Target, a transcriptional regulator from the Bacillus cereus group (possibly a single domain of it): MINNNALLTLDVNLQLDIQKETIIKNGLQLSLSRIQFKLLFYLVCNKKVPISSEELIQYAWGKNDYITKDELYVYICRLRKRIEDDFKNPKLLLSIRRVGYMYYPPQFVELNSKI

Starting design, a 79-residue minibinder: NNESAKQKREKKFVQLVITFIQMRIARLKKEMKEGGGNSKEQEEILQFLEKILQMLQNSSTETAVEIALQFLEELFKLQ

This is the structural model for those sequences.
Amino acid sequence: MINNNALLTLDVNLQLDIQKETIIKNGLQLSLSRIQFKLLFYLVCNKKVPISSEELIQYAWGKNDYITKDELYVYICRLRKRIEDDFKNPKLLLSIRRVGYMYYPPQFVELNSKI
Amino acid sequence: NNESAKQKREKKFVQLVITFIQMRIARLKKEMKEGGGNSKEQEEILQFLEKILQMLQNSSTETAVEIALQFLEELFKLQ
């Protein structure tokens, strides 16, 4: 029962399994590191909302004076390589200049704006 | 038969959702403090999030997993 409700659709042929901390891309299951998973989960749960680098670092690493924006960028690049069709031209995991990052879903992915 | 591994996974999942809700509450309170928008709707959302947080923190792991999944369904309209 619980596992049946643990898949989030992020794009055509792309799902996130929130309990296994894996993605399923074109039928292939790929694992994520704990940090990669937390970053992706937070961005996905905040669909279409630019999230600051500071907020992302706080969610993924907790309060941590040692994690830099450059380190966050490395993890974002690793995520793009796993989820984007072309990591050099991302369409899902966007950089928002002077702010941070945003998950931008395809139009068929529903949003609950009230929460 | 992997009950210990299952319990670890479930506790991690519940904590993931708890932390998300805590940060969402903090952001919402900041927005409400800075004014603008529909304060009645914001208050209702805040009360809902705080209620869910309390339930997650005060329930057995098994019950908390069910609550967390239902919360995510509401967030994403999962079936």
């Amino acid at each position: 029962m619980i596992n049946n409700n643990a898949l989030l659709t992020l794009d055509v042929n792309l799902q996130l399994d929130i309990q296994k901390e894996t993605i399923i891309k074109n039928g292939l299951q790929l694992s994520l590191s704990r940090i990669q998973f937390k970053l992706l989960f937070y961005l996905v749960c905040n669909k279409k909302v630019p999230i600051s680098s500071e907020e992302l670092i706080q969610y993924a690493w907790g309060k941590n004076d040692y994690i830099t924006k450059d380190e966050l960028y490395v993890y974002i690049c690793r995520l793009r390589k796993r989820i984007e069709d072309d990591f050099k031209n991302p369409k899902l995991l966007l950089s928002i200049r002077r702010v941070g990052y945003m998950y931008y879903p395809p139009q068929f992915v529903e949003l609950n704006s009230k929460i | 038969n992997n009950e210990s591994a299952k319990q670890k996974r479930e506790k991690k999942f519940v904590q993931l959702v708890i932390t998300f809700i805590q940060m969402r509450i903090a952001r919402l309170k900041k927005e409400m403090k800075e004014g603008g928008g529909n304060s009645k709707e914001q208050e209702e959302i805040l009360q809902f999030l705080e209620k869910i947080l309390q339930m997650l923190q005060n329930s057995s792991t098994e019950t908390a997993v069910e609550i967390a999944l239902q919360f995510l369904e509401e967030l994403f309209k999962l079936q």

The site centers on a largely hydrophobic helical surface of the target, including F37, F41, Y42, C45 and Y59. The binder's first helix lies along it with L16, T19, F20 and M23, flanked by F13 against target I18 and Q19 and by R27 paired with target E55. The third helix adds L72, L75 and F76.

All structures and outcomes here come from computation, not experiment. Each mutant is built on the current lead, initially the starting design, and compared with it. Substitutions always refer to the binder.

## Mutant 1

After K12D, F13W, L75H and F76Q, predicted binding is about unchanged, so the lead stays. W13 keeps its contacts with target I18 and Q19 and adds a hydrogen bond to the I18 backbone. On the third helix, H75 and Q76 trade nonpolar contacts for hydrogen bonds involving the backbone, at target C45 and K47. The pose shifts, and these gains and losses may cancel.

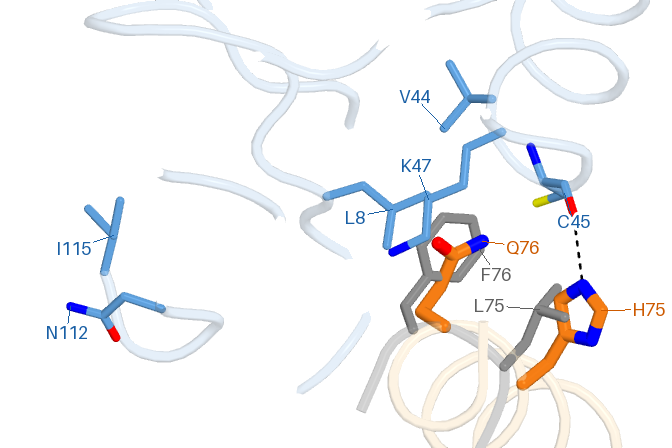
F76Q and L75H near target V44, C45 and K47, with old side chains gray, new ones orange and target residues blue. In every panel, a dashed line is a polar contact in that particular model; the text follows the consensus of the predictions, so the two can differ.

## Mutant 2

Predicted affinity after T19D, E74I and F76I falls below that of the current lead. F76 rests against target L8, V44 and C45, whereas the shorter, branched I76 reaches only L8. D19 merely grazes target Y59, and I74 finds no steady partner. Thinner packing is a plausible cause.

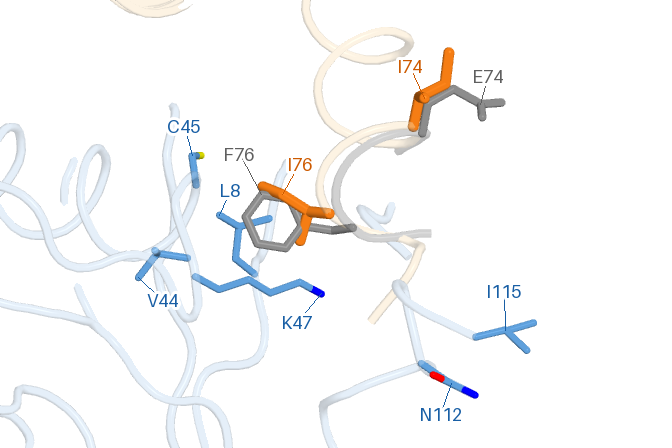
F76I and E74I with target L8, V44, C45 and I115.

## Mutant 3

K12A, R24I, E66L and E73W leave the binder's modelled hold far looser. No reliable pose emerges, so there are no new contacts to read. R24 donates a hydrogen bond to the target I115 backbone in the lead, which isoleucine's side chain cannot do, but the other three residues have little contact to lose. The cause is unclear.

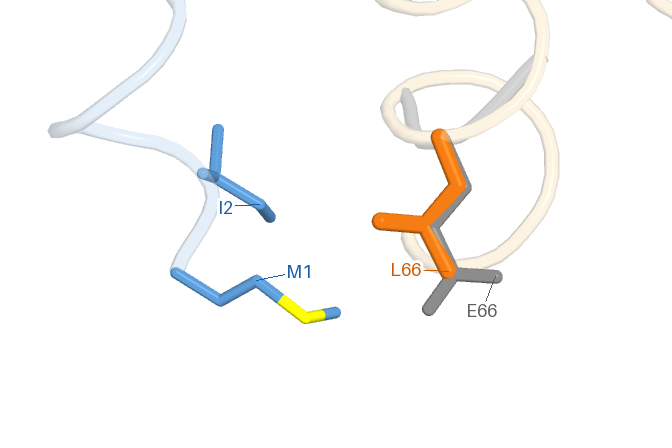
E66L, laid onto the earlier design's pose, near target M1 and I2.

## Mutant 4

Once F13Y and R27F are introduced, the predicted interaction weakens sharply, and the binder cannot be placed with confidence. Phenylalanine cannot reproduce R27's salt bridge with target E55 or its hydrogen bond to target N46. Y13 also brings a hydroxyl to the contact with target I18, so either substitution could be responsible.

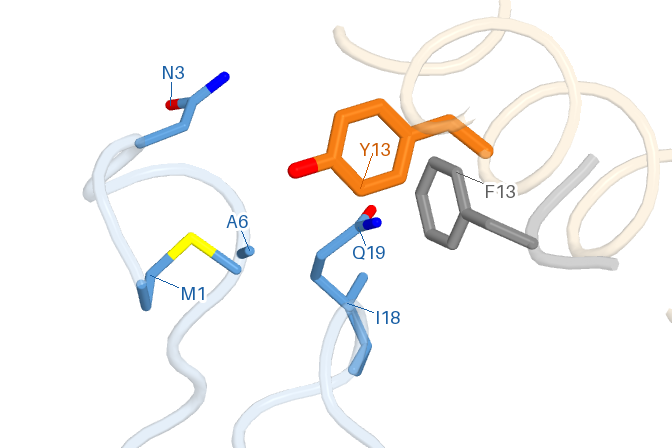
F13Y beside target I18 and Q19.

## Mutant 5

With L16Q, F48L, L69V and F76L, the computed interaction is undermined. Q16 keeps its backbone hydrogen bond to target Y59 but no longer nestles against that ring. L48 loses target I115, and L76, like I76 earlier, retains only target L8. V69 gains target I2, which apparently does not compensate.

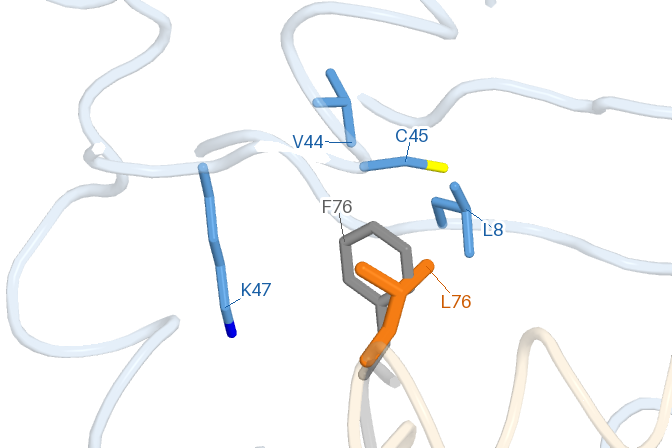
F76L with target L8, V44 and C45.

## Mutant 6

Predicted binding after F13H and F20W is reduced. H13 preserves the old contacts and hydrogen-bonds to the target I18 backbone, while W20 extends from target Y42 and C45 to N46 and I115. The contacts do not explain the decline: touching more of the target need not mean a better fit.

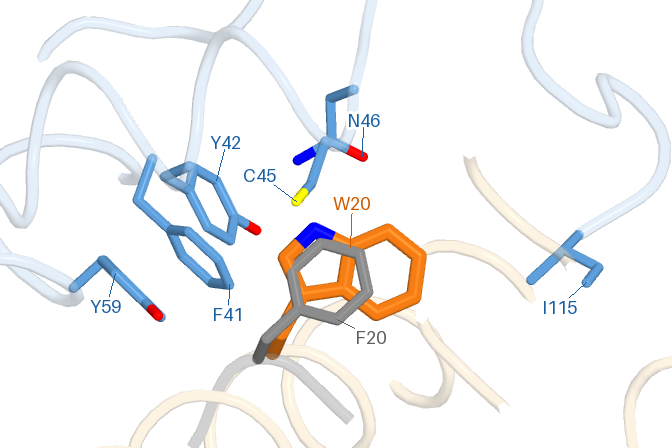
F20W among target Y42, C45, N46 and I115.

## Mutant 7

Expected affinity after E10R, K12F, I45Q and L78R stands far below that of the current lead. Where K12 only brushes target R34, F12 spreads across target E21, R34, F37 and K38. Most of these are charged, perhaps poor company for a nonpolar ring. The other new residues make no steady contact, and binder R24 and F71 lose target I115.

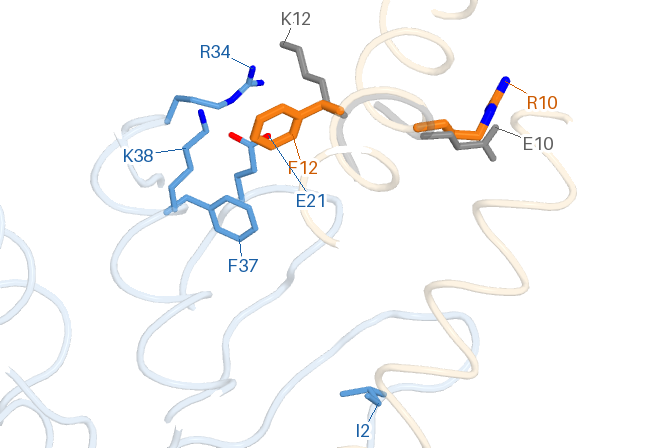
K12F and E10R with target E21, R34, F37 and K38.

## Mutant 8

F13Y, R24Q, F71Y and F76K make the predicted hold much looser, with no dependable pose. All four originals touch the target in the lead. A charged lysine seems ill suited to the nonpolar patch at target L8, V44 and C45, although this mutant also shares F13Y with mutant 4.

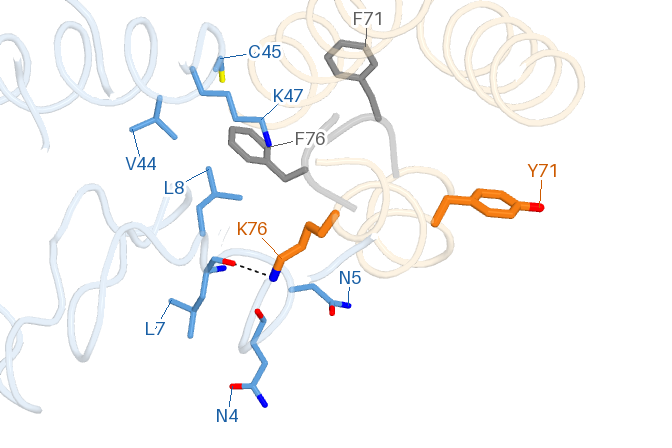
F76K and F71Y near target L8, V44 and C45.

## Mutant 9

Once K12R and T19D are introduced, the modelled interaction strengthens, and this mutant becomes the current lead. R12 forms a salt bridge with target E21 that lysine did not make, despite lying near the like-charged target R34. D19 leans on target Y59 as threonine did, and binder F20 gains target F41 and Y59. Since T19D also appears in the lower-ranked mutant 2, the salt bridge is the likelier explanation, though it is not tested alone.

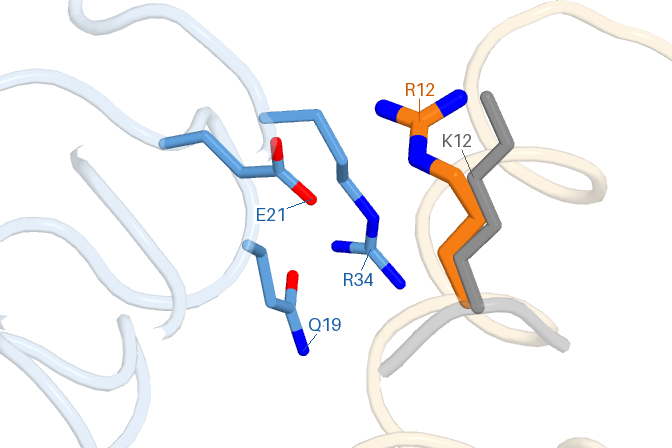
K12R with target E21 and R34.

## Mutant 10

F13I and L72N severely undermine the predicted interaction. I13 keeps target Q19 but loses I18. N72 still meets target F41, now with a polar amide where leucine offered a hydrocarbon surface. Binder L75 and F76 also leave target C45, suggesting poorer hydrophobic packing on both helices.

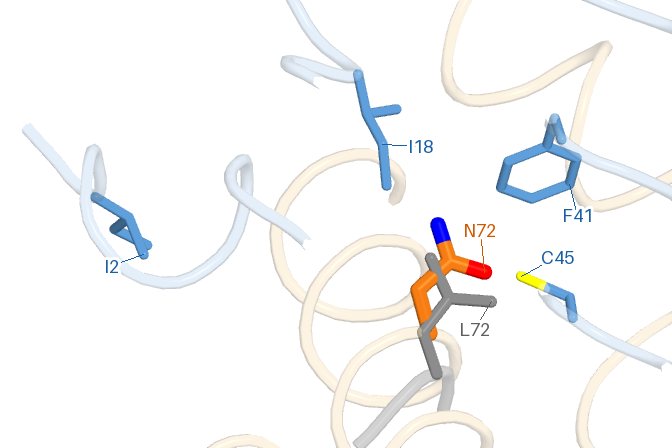
L72N beside target F41 and C45.

## Mutant 11

Predicted binding after R9L, R12V, M23L and Q79E is greatly reduced, and the pose becomes uncertain. Valine cannot maintain the salt bridge to target E21, one plausible cost. M23, seated among target Y42, E55, Q58 and Y59, and Q79, hydrogen-bonded to the target C45 backbone, change at the same time.

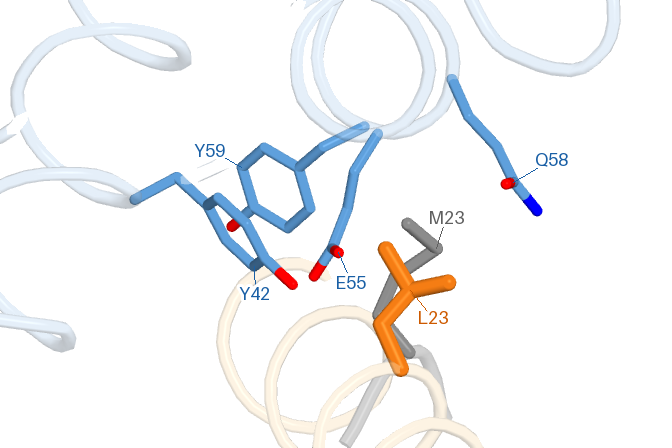
M23L among target Y42, E55, Q58 and Y59.

## Mutant 12

Computed affinity after F20P, M23L, R24M and E62A stands well below that of the current lead, without a trustworthy pose. Proline is the main suspect: it lacks the backbone NH a helix needs, and it lands where F20 contacts target F41, Y42, C45 and Y59. R24M also removes a side chain that hydrogen-bonds to target N46.

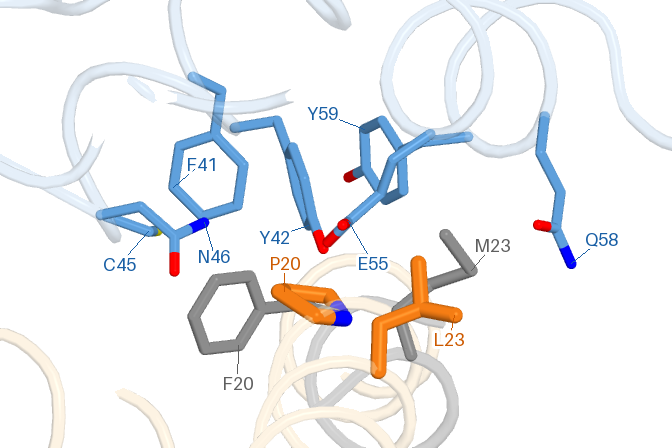
F20P and M23L with target F41, Y42, C45 and Y59.

## Mutant 13

F13R, F20H, L72F and Q79M leave the expected hold far looser, and no convincing complex forms. Two nonpolar rings facing the target become charged or polar, while a bulkier side chain replaces L72 against target F41. Any of these could disrupt the fit.

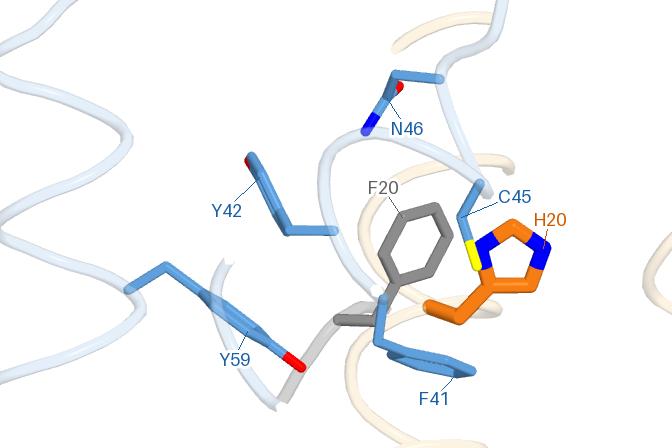
F20H among target F41, Y42, C45 and Y59.

## Mutant 14

Once R24M, E73K and F76M are introduced, the predicted interaction strengthens, and all three carry forward in the new lead. M76 lies against target C45 and K47 and makes a backbone hydrogen bond to K47. Unbranched, flexible methionine may adapt here better than isoleucine or leucine. Neither M24 nor K73 has a steady target contact, so the R24 hydrogen bond to target N46 appears dispensable.

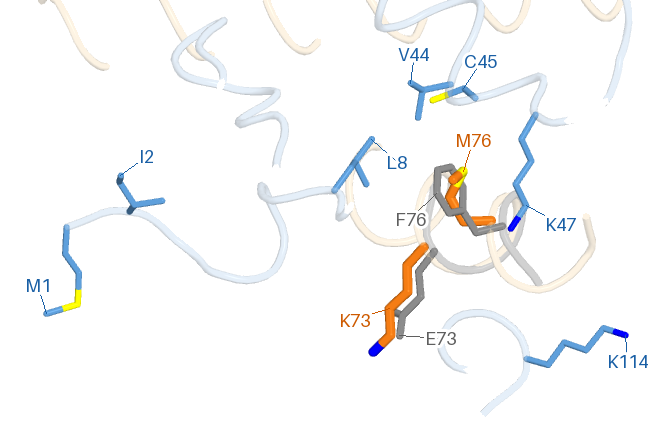
F76M and E73K with target V44, C45 and K47.

## Mutant 15

With F13Y, V65F and Q79M, the modelled interaction is badly undermined. Y13 keeps target I18 and Q19, and F65 remains peripheral. M79 exchanges glutamine's hydrogen bond to the target C45 backbone for packing there and a backbone bond to target K47, which binder M76 loses. These small shifts do not explain so large a drop, but every mutant carrying F13Y has fared poorly.

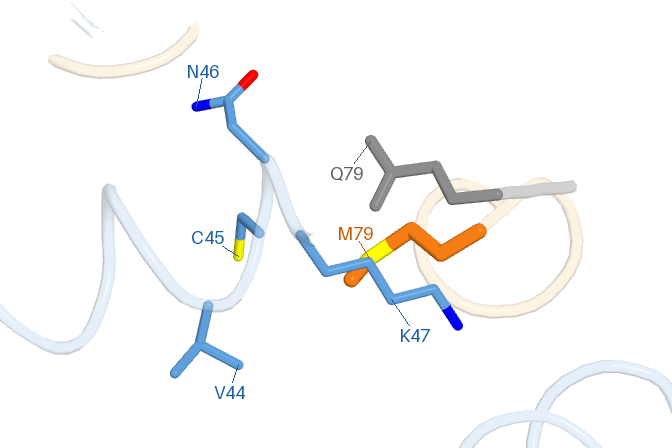
Q79M near target C45 and K47.

## Mutant 16

Predicted binding after F20A, M23L, L69E and K77A is improved, making this the current lead. A20 retains only target Y42 and Y59, yet L23 picks up Y59, and binder M24 and L75 now reach target C45. Removing the ring may let neighboring side chains settle closer. E69 adds a hydrogen bond to target N5, while A77 stays marginal. No substitution is isolated, but M23L, present in mutants 11 and 12, is evidently tolerated in this setting.

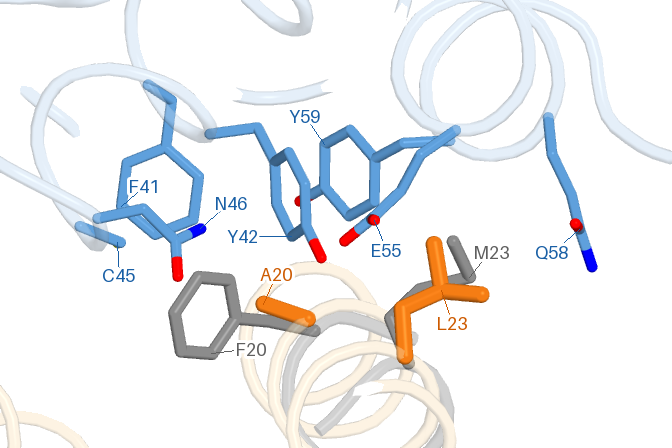
F20A and M23L with target Y42, C45, Q58 and Y59.

## Mutant 17

Predicted affinity after D19K, L75D and Q79Y stands far below that of the current lead, and no reliable pose remains. D75 puts a charge where leucine covers target C45. K19 reverses the charge beside target Y59, and Y79 enlarges the residue touching target K114. Their separate effects are unknown.

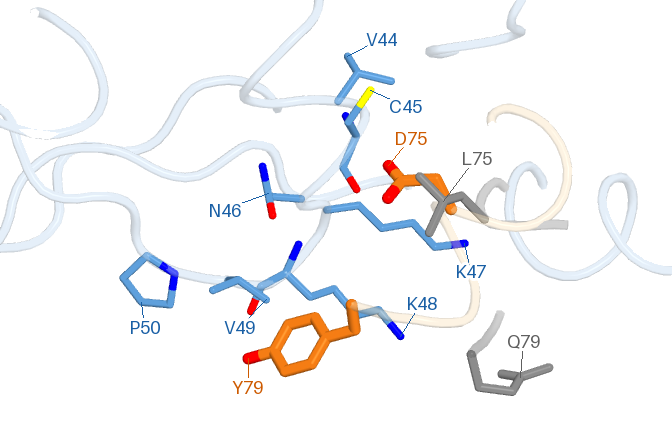
Q79Y and L75D, laid onto the earlier design's pose, near target C45, N46 and K47.

## What the predictions favor

The best design is mutant 16, predicted to bind far better than the start, with a confidently modelled interface. It carries K12R, T19D, F20A, M23L, R24M, L69E, E73K, F76M and K77A.

Final sequence: NNESAKQKREKRFVQLVIDAIQLMIARLKKEMKEGGGNSKEQEEILQFLEKILQMLQNSSTETAVEIAEQFLKELMALQ

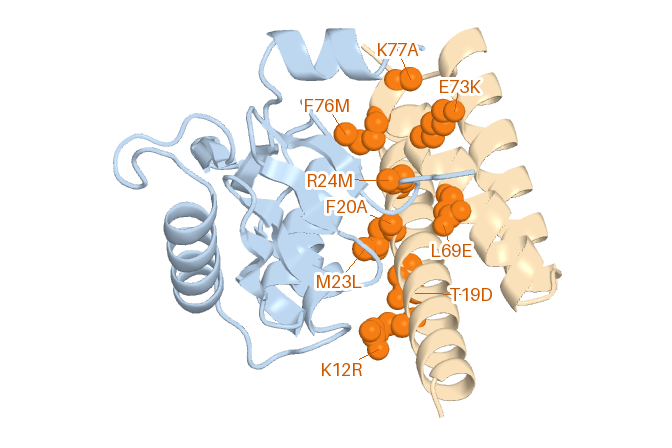
The final complex, with the target pale blue, the binder pale orange and side chains that differ from the start as orange spheres.

The predictions favor a mostly nonpolar center with matched polar groups at its edges. On the first helix, binder L16 covers target F37, K38 and F41, while a small A20 and aliphatic L23 meet target Y42 and Y59, with D19 alongside Y59. Binder M24 and L75 cover target C45, L72 meets target F41, and flexible M76 reaches target L8 and V44 in the final model. At the edges, arginines at binder positions 12 and 27 pair with target E21 and E55, and binder E69 hydrogen-bonds to target N5.

Phenylalanine is the safest choice at binder position 13, against target I18; only tryptophan appears in a mutant that keeps pace. The predictions argue against nonpolar replacements at binder positions 12 and 27, proline or extra bulk at 20, charges at 75 or 76, and replacing L72 or Q79. Because every mutant combines substitutions, these preferences are inferences about each position.